# Tuning an antibody against a LuxR-related regulator

The target is a LuxR C-terminal-related transcriptional regulator from an unclassified Dyadobacter, possibly just one domain of the protein. Its binding site centres on the helices and loops from His50 to Ser69, with a neighbouring patch near the N-terminus.

Target sequence: MANKVTSMQTLRMIIQMLDRNISERKISRQLNLSRNTVKYYRERLLQSAHSFKELQALGDASFSAILYSDTPSVQDEDQRKEDL

The binder is an antibody Fv, numbered sequentially along each chain.

Starting design, the first lead: VH: DVQLQESGPSLVKPSQTLSLTCSVTGDSVSSGIWSWIRKFPGNRLEYMGYVLPTGSTYYNPSLKSRISITRDTSKNQYYLDLNSVTTEDTATYYCANHDRHYWGQGTLVTVSA VL: DIVLTQSPATLSVTPGNSVSLSCRASQSVGSFLHWYQQKSHESPRLLIKYASTRESGIPSRFRGRGRGTRFRLSINSVETEDFGMYFCQQIRSEPLTFGGGTKLEIK

All structures and binding effects here are computed estimates that only experiments could confirm.

## The light-chain loops and their neighbours

Light-chain Phe32 packs on target His50 and Leu58, while light-chain Glu94 hydrogen-bonds to the backbone of target Asp60 and Ala61. Light-chain Tyr50 and Ser93 graze target His50 and Gly59, respectively. What does light-chain F32W + Y50T + S93I + E94Y do?

Result: The mutant underperforms in silico and docks differently. Its Trp32 meets target Leu67 and Ser69, and its Tyr94 meets target Ser48 and Ala49. Losing the original backbone bonds may contribute.

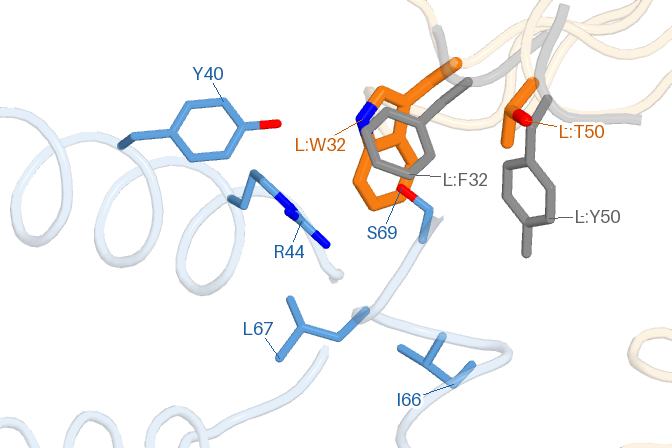
Light-chain F32W + Y50T near target Ile66, Leu67 and Ser69, with old side chains gray, new ones orange and target residues blue. In every panel, a dashed line is a polar contact in that particular model; the discussion ignores those that don't recur across predictions.

Heavy-chain Ile33 packs on target Ser64 and Ala65, and the backbone of light-chain Ile91 bonds to target Ser62. How does heavy-chain I33L with light-chain I91V + S93G + E94W fare?

Result: Predicted affinity is far lower, and no reliable pose emerges. Tryptophan cannot reproduce glutamate's hydrogen bonding, which is one possible cause among four mutations.

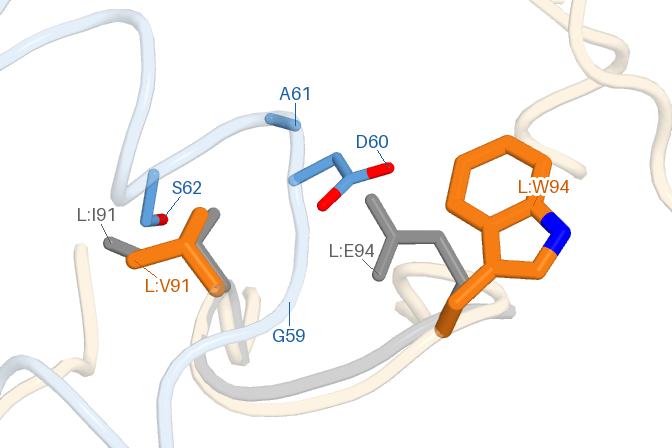
Light-chain E94W + I91V overlaid on the lead's pose beside target Gly59 to Ser62.

## The CDR-H2 edge and the His50–Leu58 patch

Heavy-chain Tyr50 packs on target Ala61 and bonds to its backbone, while heavy-chain Pro53 rests on target Tyr68. What follows from heavy-chain Y50L + P53S?

Result: The modelled interaction gets weaker and the pose changes. The new Leu50 only brushes target Leu58, while Ser53 bonds to target His50 and Glu54. These bonds apparently do not repay the lost contacts.

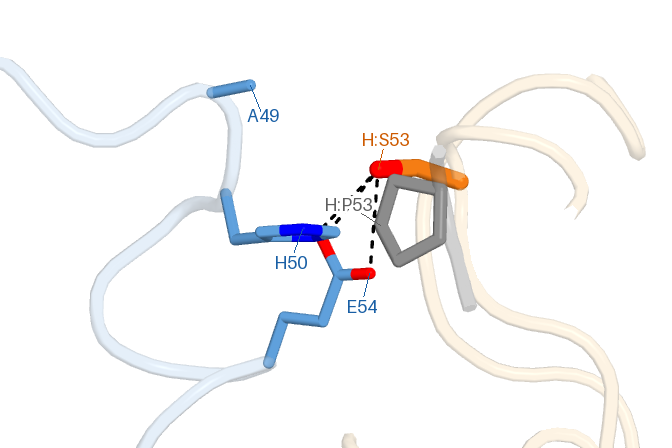
Heavy-chain P53S beside target Ala49, His50 and Glu54, with the earlier binder overlaid.

Heavy-chain Leu52 lightly touches target Met8, Asp60 and Ser64, and light-chain Arg54 has no steady partner. What about heavy-chain L52V with light-chain F32M + Y50L + R54H, which also alters both rings near target His50?

Result: The calculation strongly disfavors it and cannot place the antibody with confidence. Removing two aromatic surfaces together may be costly.

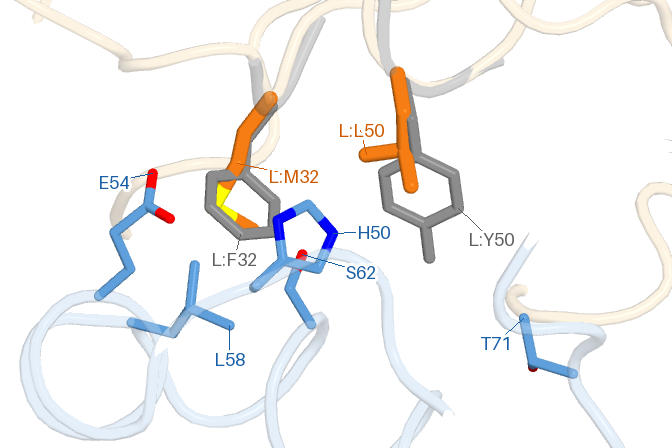
Light-chain F32M + Y50L overlaid on the lead's pose near target His50, Glu54 and Leu58.

Heavy-chain Thr54 packs on target Val5, and light-chain Leu96 just reaches target Ala61. How does heavy-chain T54F with light-chain L96N compare?

Result: Predicted affinity is much lower. Neither new residue holds a contact, and although heavy-chain Ile33 gains target Ala61, heavy-chain Pro53 loses target Tyr68. The bulky ring may fit this edge poorly.

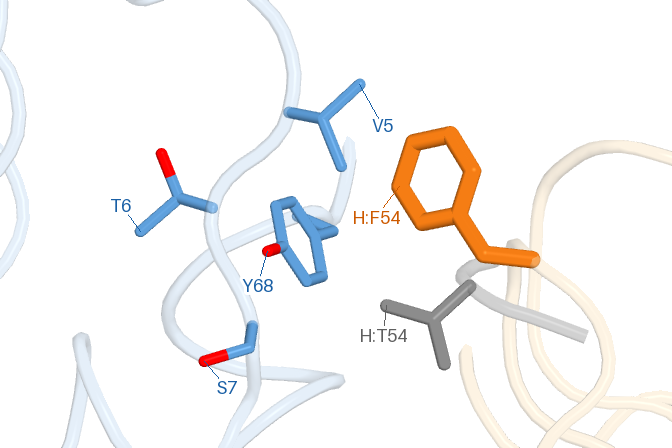
Heavy-chain T54F near target Val5, Thr6, Ser7 and Tyr68.

Heavy-chain His98 packs on target Ala61. What happens when it changes along with the residues facing target Tyr68, Leu58 and Gly59, in heavy-chain P53L + H98I with light-chain F32D + S93D?

Result: This mutant underperforms badly in silico, without a dependable pose. Aspartate at light-chain 32 plausibly suits neither hydrophobic target Leu58 nor acidic target Glu54.

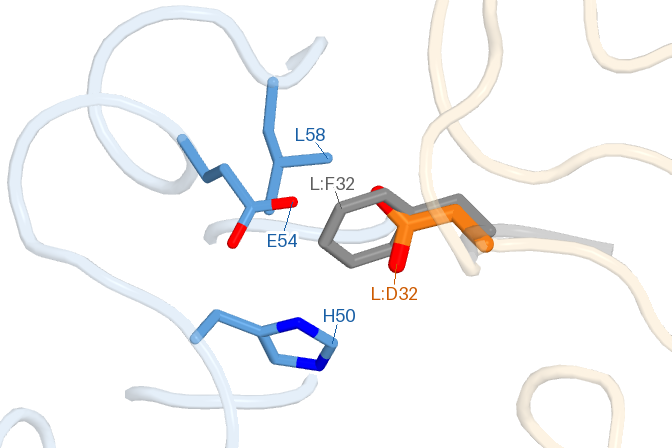
Light-chain F32D overlaid on the lead's pose beside target His50, Glu54 and Leu58.

Heavy-chain I33M + P53M + H98L with light-chain F32Y keeps a ring facing target Leu58 while changing the packing on target Ala61, Ser64, Ala65 and Tyr68. What is the effect?

Result: The modelled interaction gets far weaker, and its geometry is uncertain. There are no reliable contacts to show which mutation is responsible.

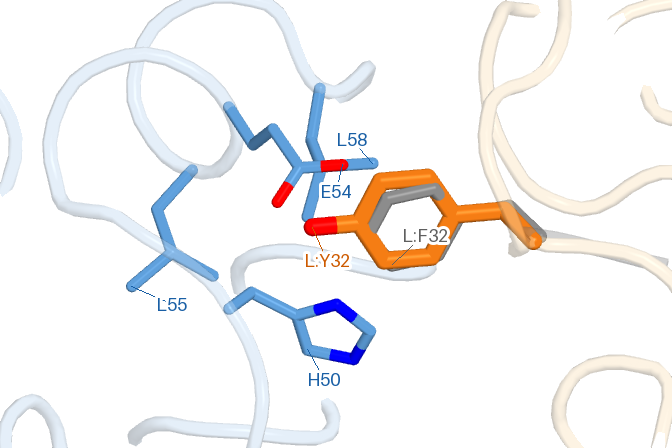
Light-chain F32Y overlaid on the lead's pose near target His50, Glu54 and Leu58.

## Around target Leu58 to Ala65

Light-chain Ile91 and Leu96 lie by target Ser62 and Ala61, whereas light-chain Ser56 makes no lasting contact. What comes of light-chain S56N + I91F + L96Y with heavy-chain L52V, which shortens the residue near target Met8?

Result: It is heavily disfavored by the calculation, with no trustworthy placement. Two added rings may crowd this stretch of the target.

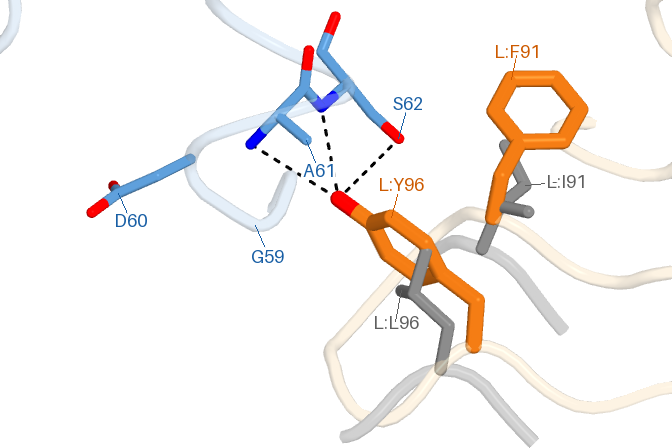
Light-chain L96Y + I91F near target Gly59 to Ser62.

Light-chain F32L + S56T changes just one contacting residue, the phenylalanine on target His50 and Leu58. Can leucine do the same job?

Result: Predicted affinity is far lower, and the docking is unresolved. Since light-chain 56 has no steady partner, the lost ring is the likelier cause, suggesting that hydrophobicity alone is insufficient.

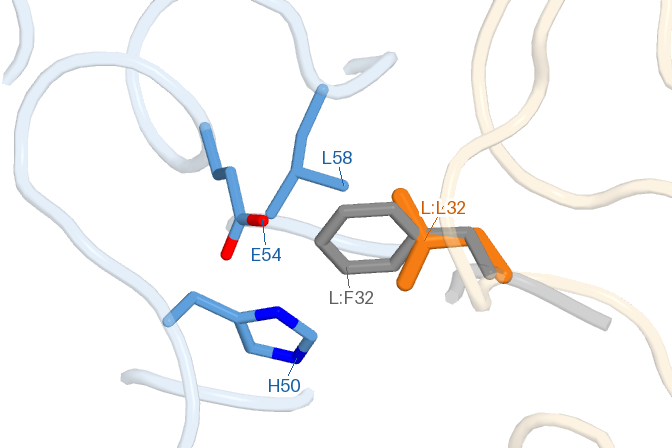
Light-chain F32L beside target His50, Glu54 and Leu58.

Heavy-chain Asp99 packs on target Ala65 and bonds to target Ser69, and heavy-chain Ile33 shares that alanine. How does heavy-chain I33K + D99T perform?

Result: It underperforms sharply in silico and finds no convincing pose. Burying lysine's charge against small, uncharged residues could be expensive.

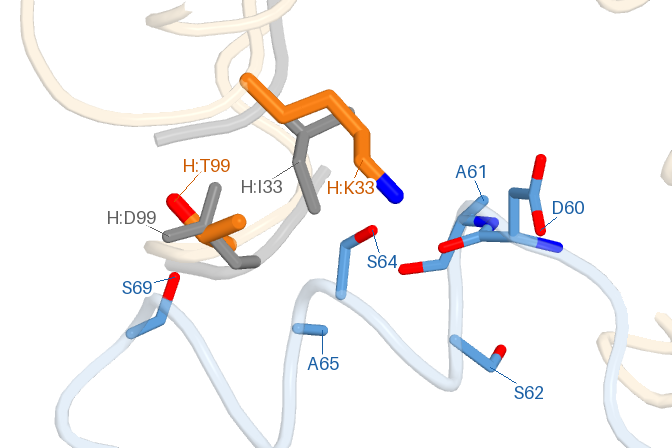
Heavy-chain I33K + D99T overlaid on the lead's pose near target Ser64, Ala65 and Ser69.

Light-chain Arg92 packs on target Ala57 and forms a backbone-to-backbone bond with target Gly59. What about light-chain F32M + R92G with heavy-chain I33M + Y50P, which also changes contacts at target Leu58, Ala61 and Ala65?

Result: The modelled interaction gets much weaker, leaving the placement in doubt. Glycine may loosen its loop, and proline may distort its strand.

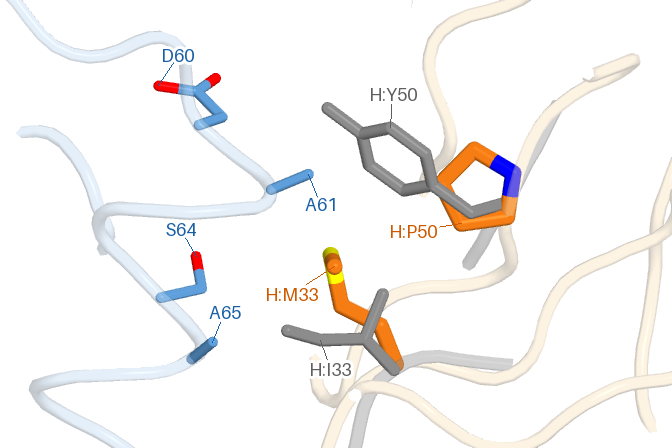
Heavy-chain I33M + Y50P overlaid on the lead's pose near target Ala61, Ser64 and Ala65.

Heavy-chain Y50G + L52H with light-chain F32V + R54A replaces the rings on target Ala61 and Leu58, plus two peripheral residues. Where does that lead?

Result: The calculation strongly disfavors this mutant, which adopts another pose. Heavy-chain Gly50 holds no contact, heavy-chain His52 bonds to the backbone of target Leu46 and Ser48, and light-chain Val32 retains target Leu58. Too little of the original packing may survive.

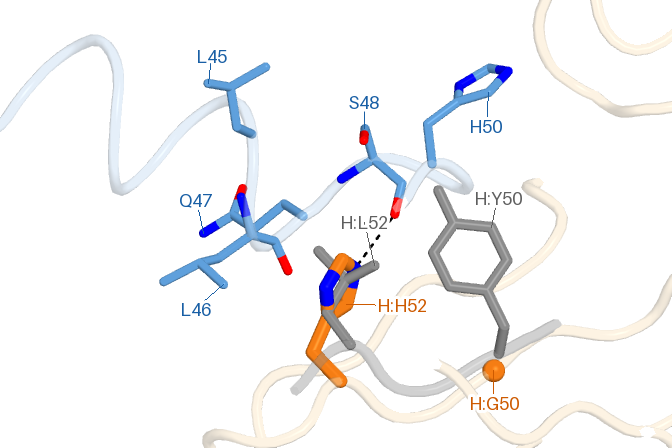
Heavy-chain L52H + Y50G near target Leu46 and Ser48, with the earlier binder overlaid.

Heavy-chain I33F with light-chain F32Y + R54L + R92E enlarges the residues on target Ala65 and Leu58 and reverses the charge beside target Ala57. How does it fare?

Result: Predicted affinity is much lower, with no settled pose. Crowding at the helix or repulsion from target Glu54 and Asp60 might explain it.

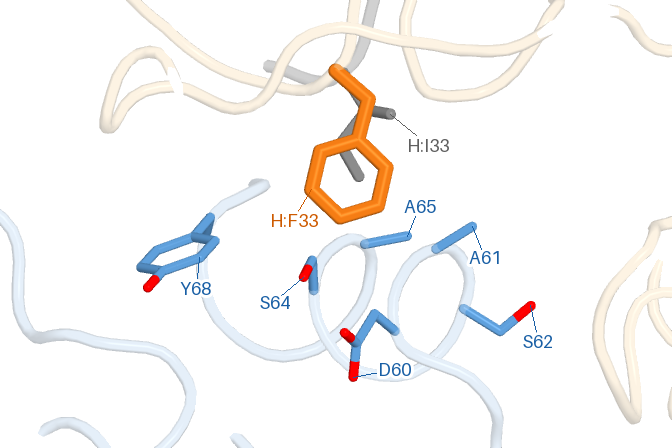
Heavy-chain I33F overlaid on the lead's pose near target Ala61, Ser64 and Ala65.

## The flanks of target Ala61

The current lead is still the starting design. What does heavy-chain Y50N with light-chain R92L do, replacing the tyrosine on target Ala61 and the arginine on target Ala57?

Result: The mutant outperforms in silico and becomes the current lead. In a shifted pose, light-chain Leu92 keeps target Ala57 and the Gly59 bond and adds target Leu58, while heavy-chain Asn50 only skims target Ala61. Heavy-chain Leu52 and Thr54 now pack on target Asp60 and Tyr68, respectively, and heavy-chain His98 bonds to target Ser62. Leucine plausibly suits its nonpolar neighbours, although neither mutation is tested alone.

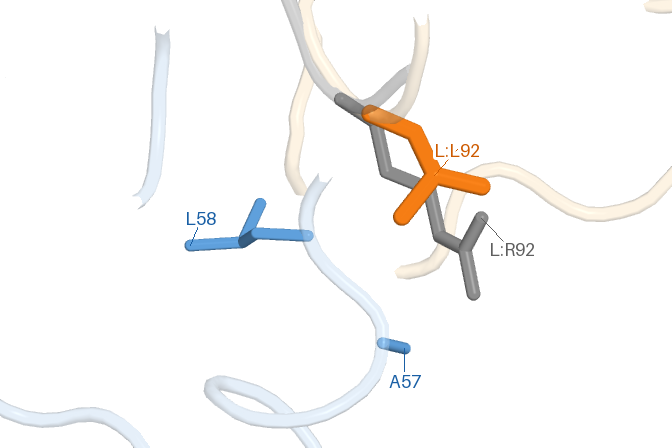
Light-chain R92L beside target Ala57 and Leu58.

In this lead, heavy-chain Ile33 covers target Ala61, Ser64 and Ala65, and heavy-chain His101 has no steady contact. What about heavy-chain I33V + N50Y + T54D + H101Y, which also changes the residues by target Ala61 and Tyr68?

Result: Predicted affinity is higher, so all four mutations carry forward. The pose shifts again. On the heavy chain, Val33 packs only on target Ala61, the restored Tyr50 regains its packing and bond there, and Tyr101 stays unengaged. The new Asp54 packs on target Ser7 and bonds to the backbone of target Met8. Heavy-chain Leu52 also settles on target Met8, and light-chain Tyr50 on target Ile66. The added hydrogen bonds may help, but credit cannot be divided.

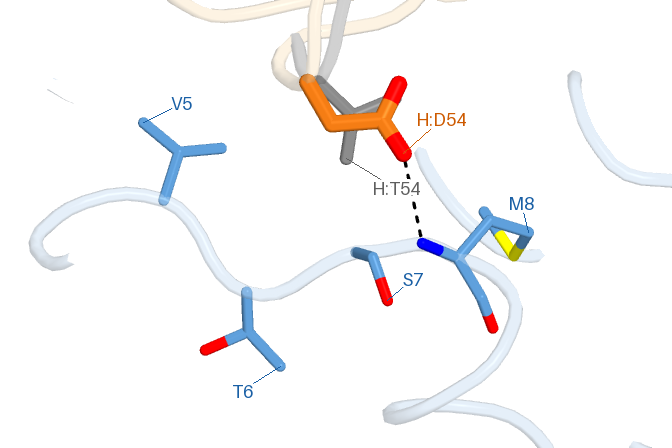
Heavy-chain T54D beside target Val5 to Met8, with the earlier binder overlaid.

## What this target wants

The best design carries heavy-chain I33V + T54D + H101Y and light-chain R92L. It far outperforms the start in silico, with a confidently modelled interface.

Final design: VH: DVQLQESGPSLVKPSQTLSLTCSVTGDSVSSGVWSWIRKFPGNRLEYMGYVLPDGSTYYNPSLKSRISITRDTSKNQYYLDLNSVTTEDTATYYCANHDRYYWGQGTLVTVSA VL: DIVLTQSPATLSVTPGNSVSLSCRASQSVGSFLHWYQQKSHESPRLLIKYASTRESGIPSRFRGRGRGTRFRLSINSVETEDFGMYFCQQILSEPLTFGGGTKLEIK

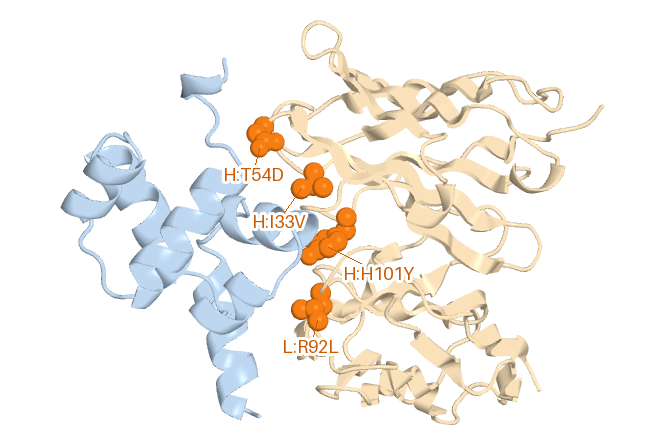
The final complex, with the target pale blue, the binder pale orange and side chains that differ from the start as orange spheres.

The predictions favor a close fit around target Gly59 to Ser62, with hydrogen bonds from the backbones of light-chain 91 and 92 and from light-chain Glu94, heavy-chain Tyr50 and heavy-chain His98. Heavy-chain Tyr50 is not indispensable, since one improved mutant has asparagine there.

Around target Leu58, they favor phenylalanine at light-chain 32 and leucine at light-chain 92, with light-chain Arg67 forming a salt bridge to target Glu54. On the heavy chain, they favor a compact branched residue at 33, leucine at 52 and aspartate at 54 by target Met8, proline at 53 on target Tyr68, and aspartate at 99 on target Ala65.

They argue against replacing light-chain Phe32 or Glu94, and against extra bulk at heavy-chain 33 or 54 and light-chain 91 or 96. Every mutant combines mutations, so these preferences remain inferences.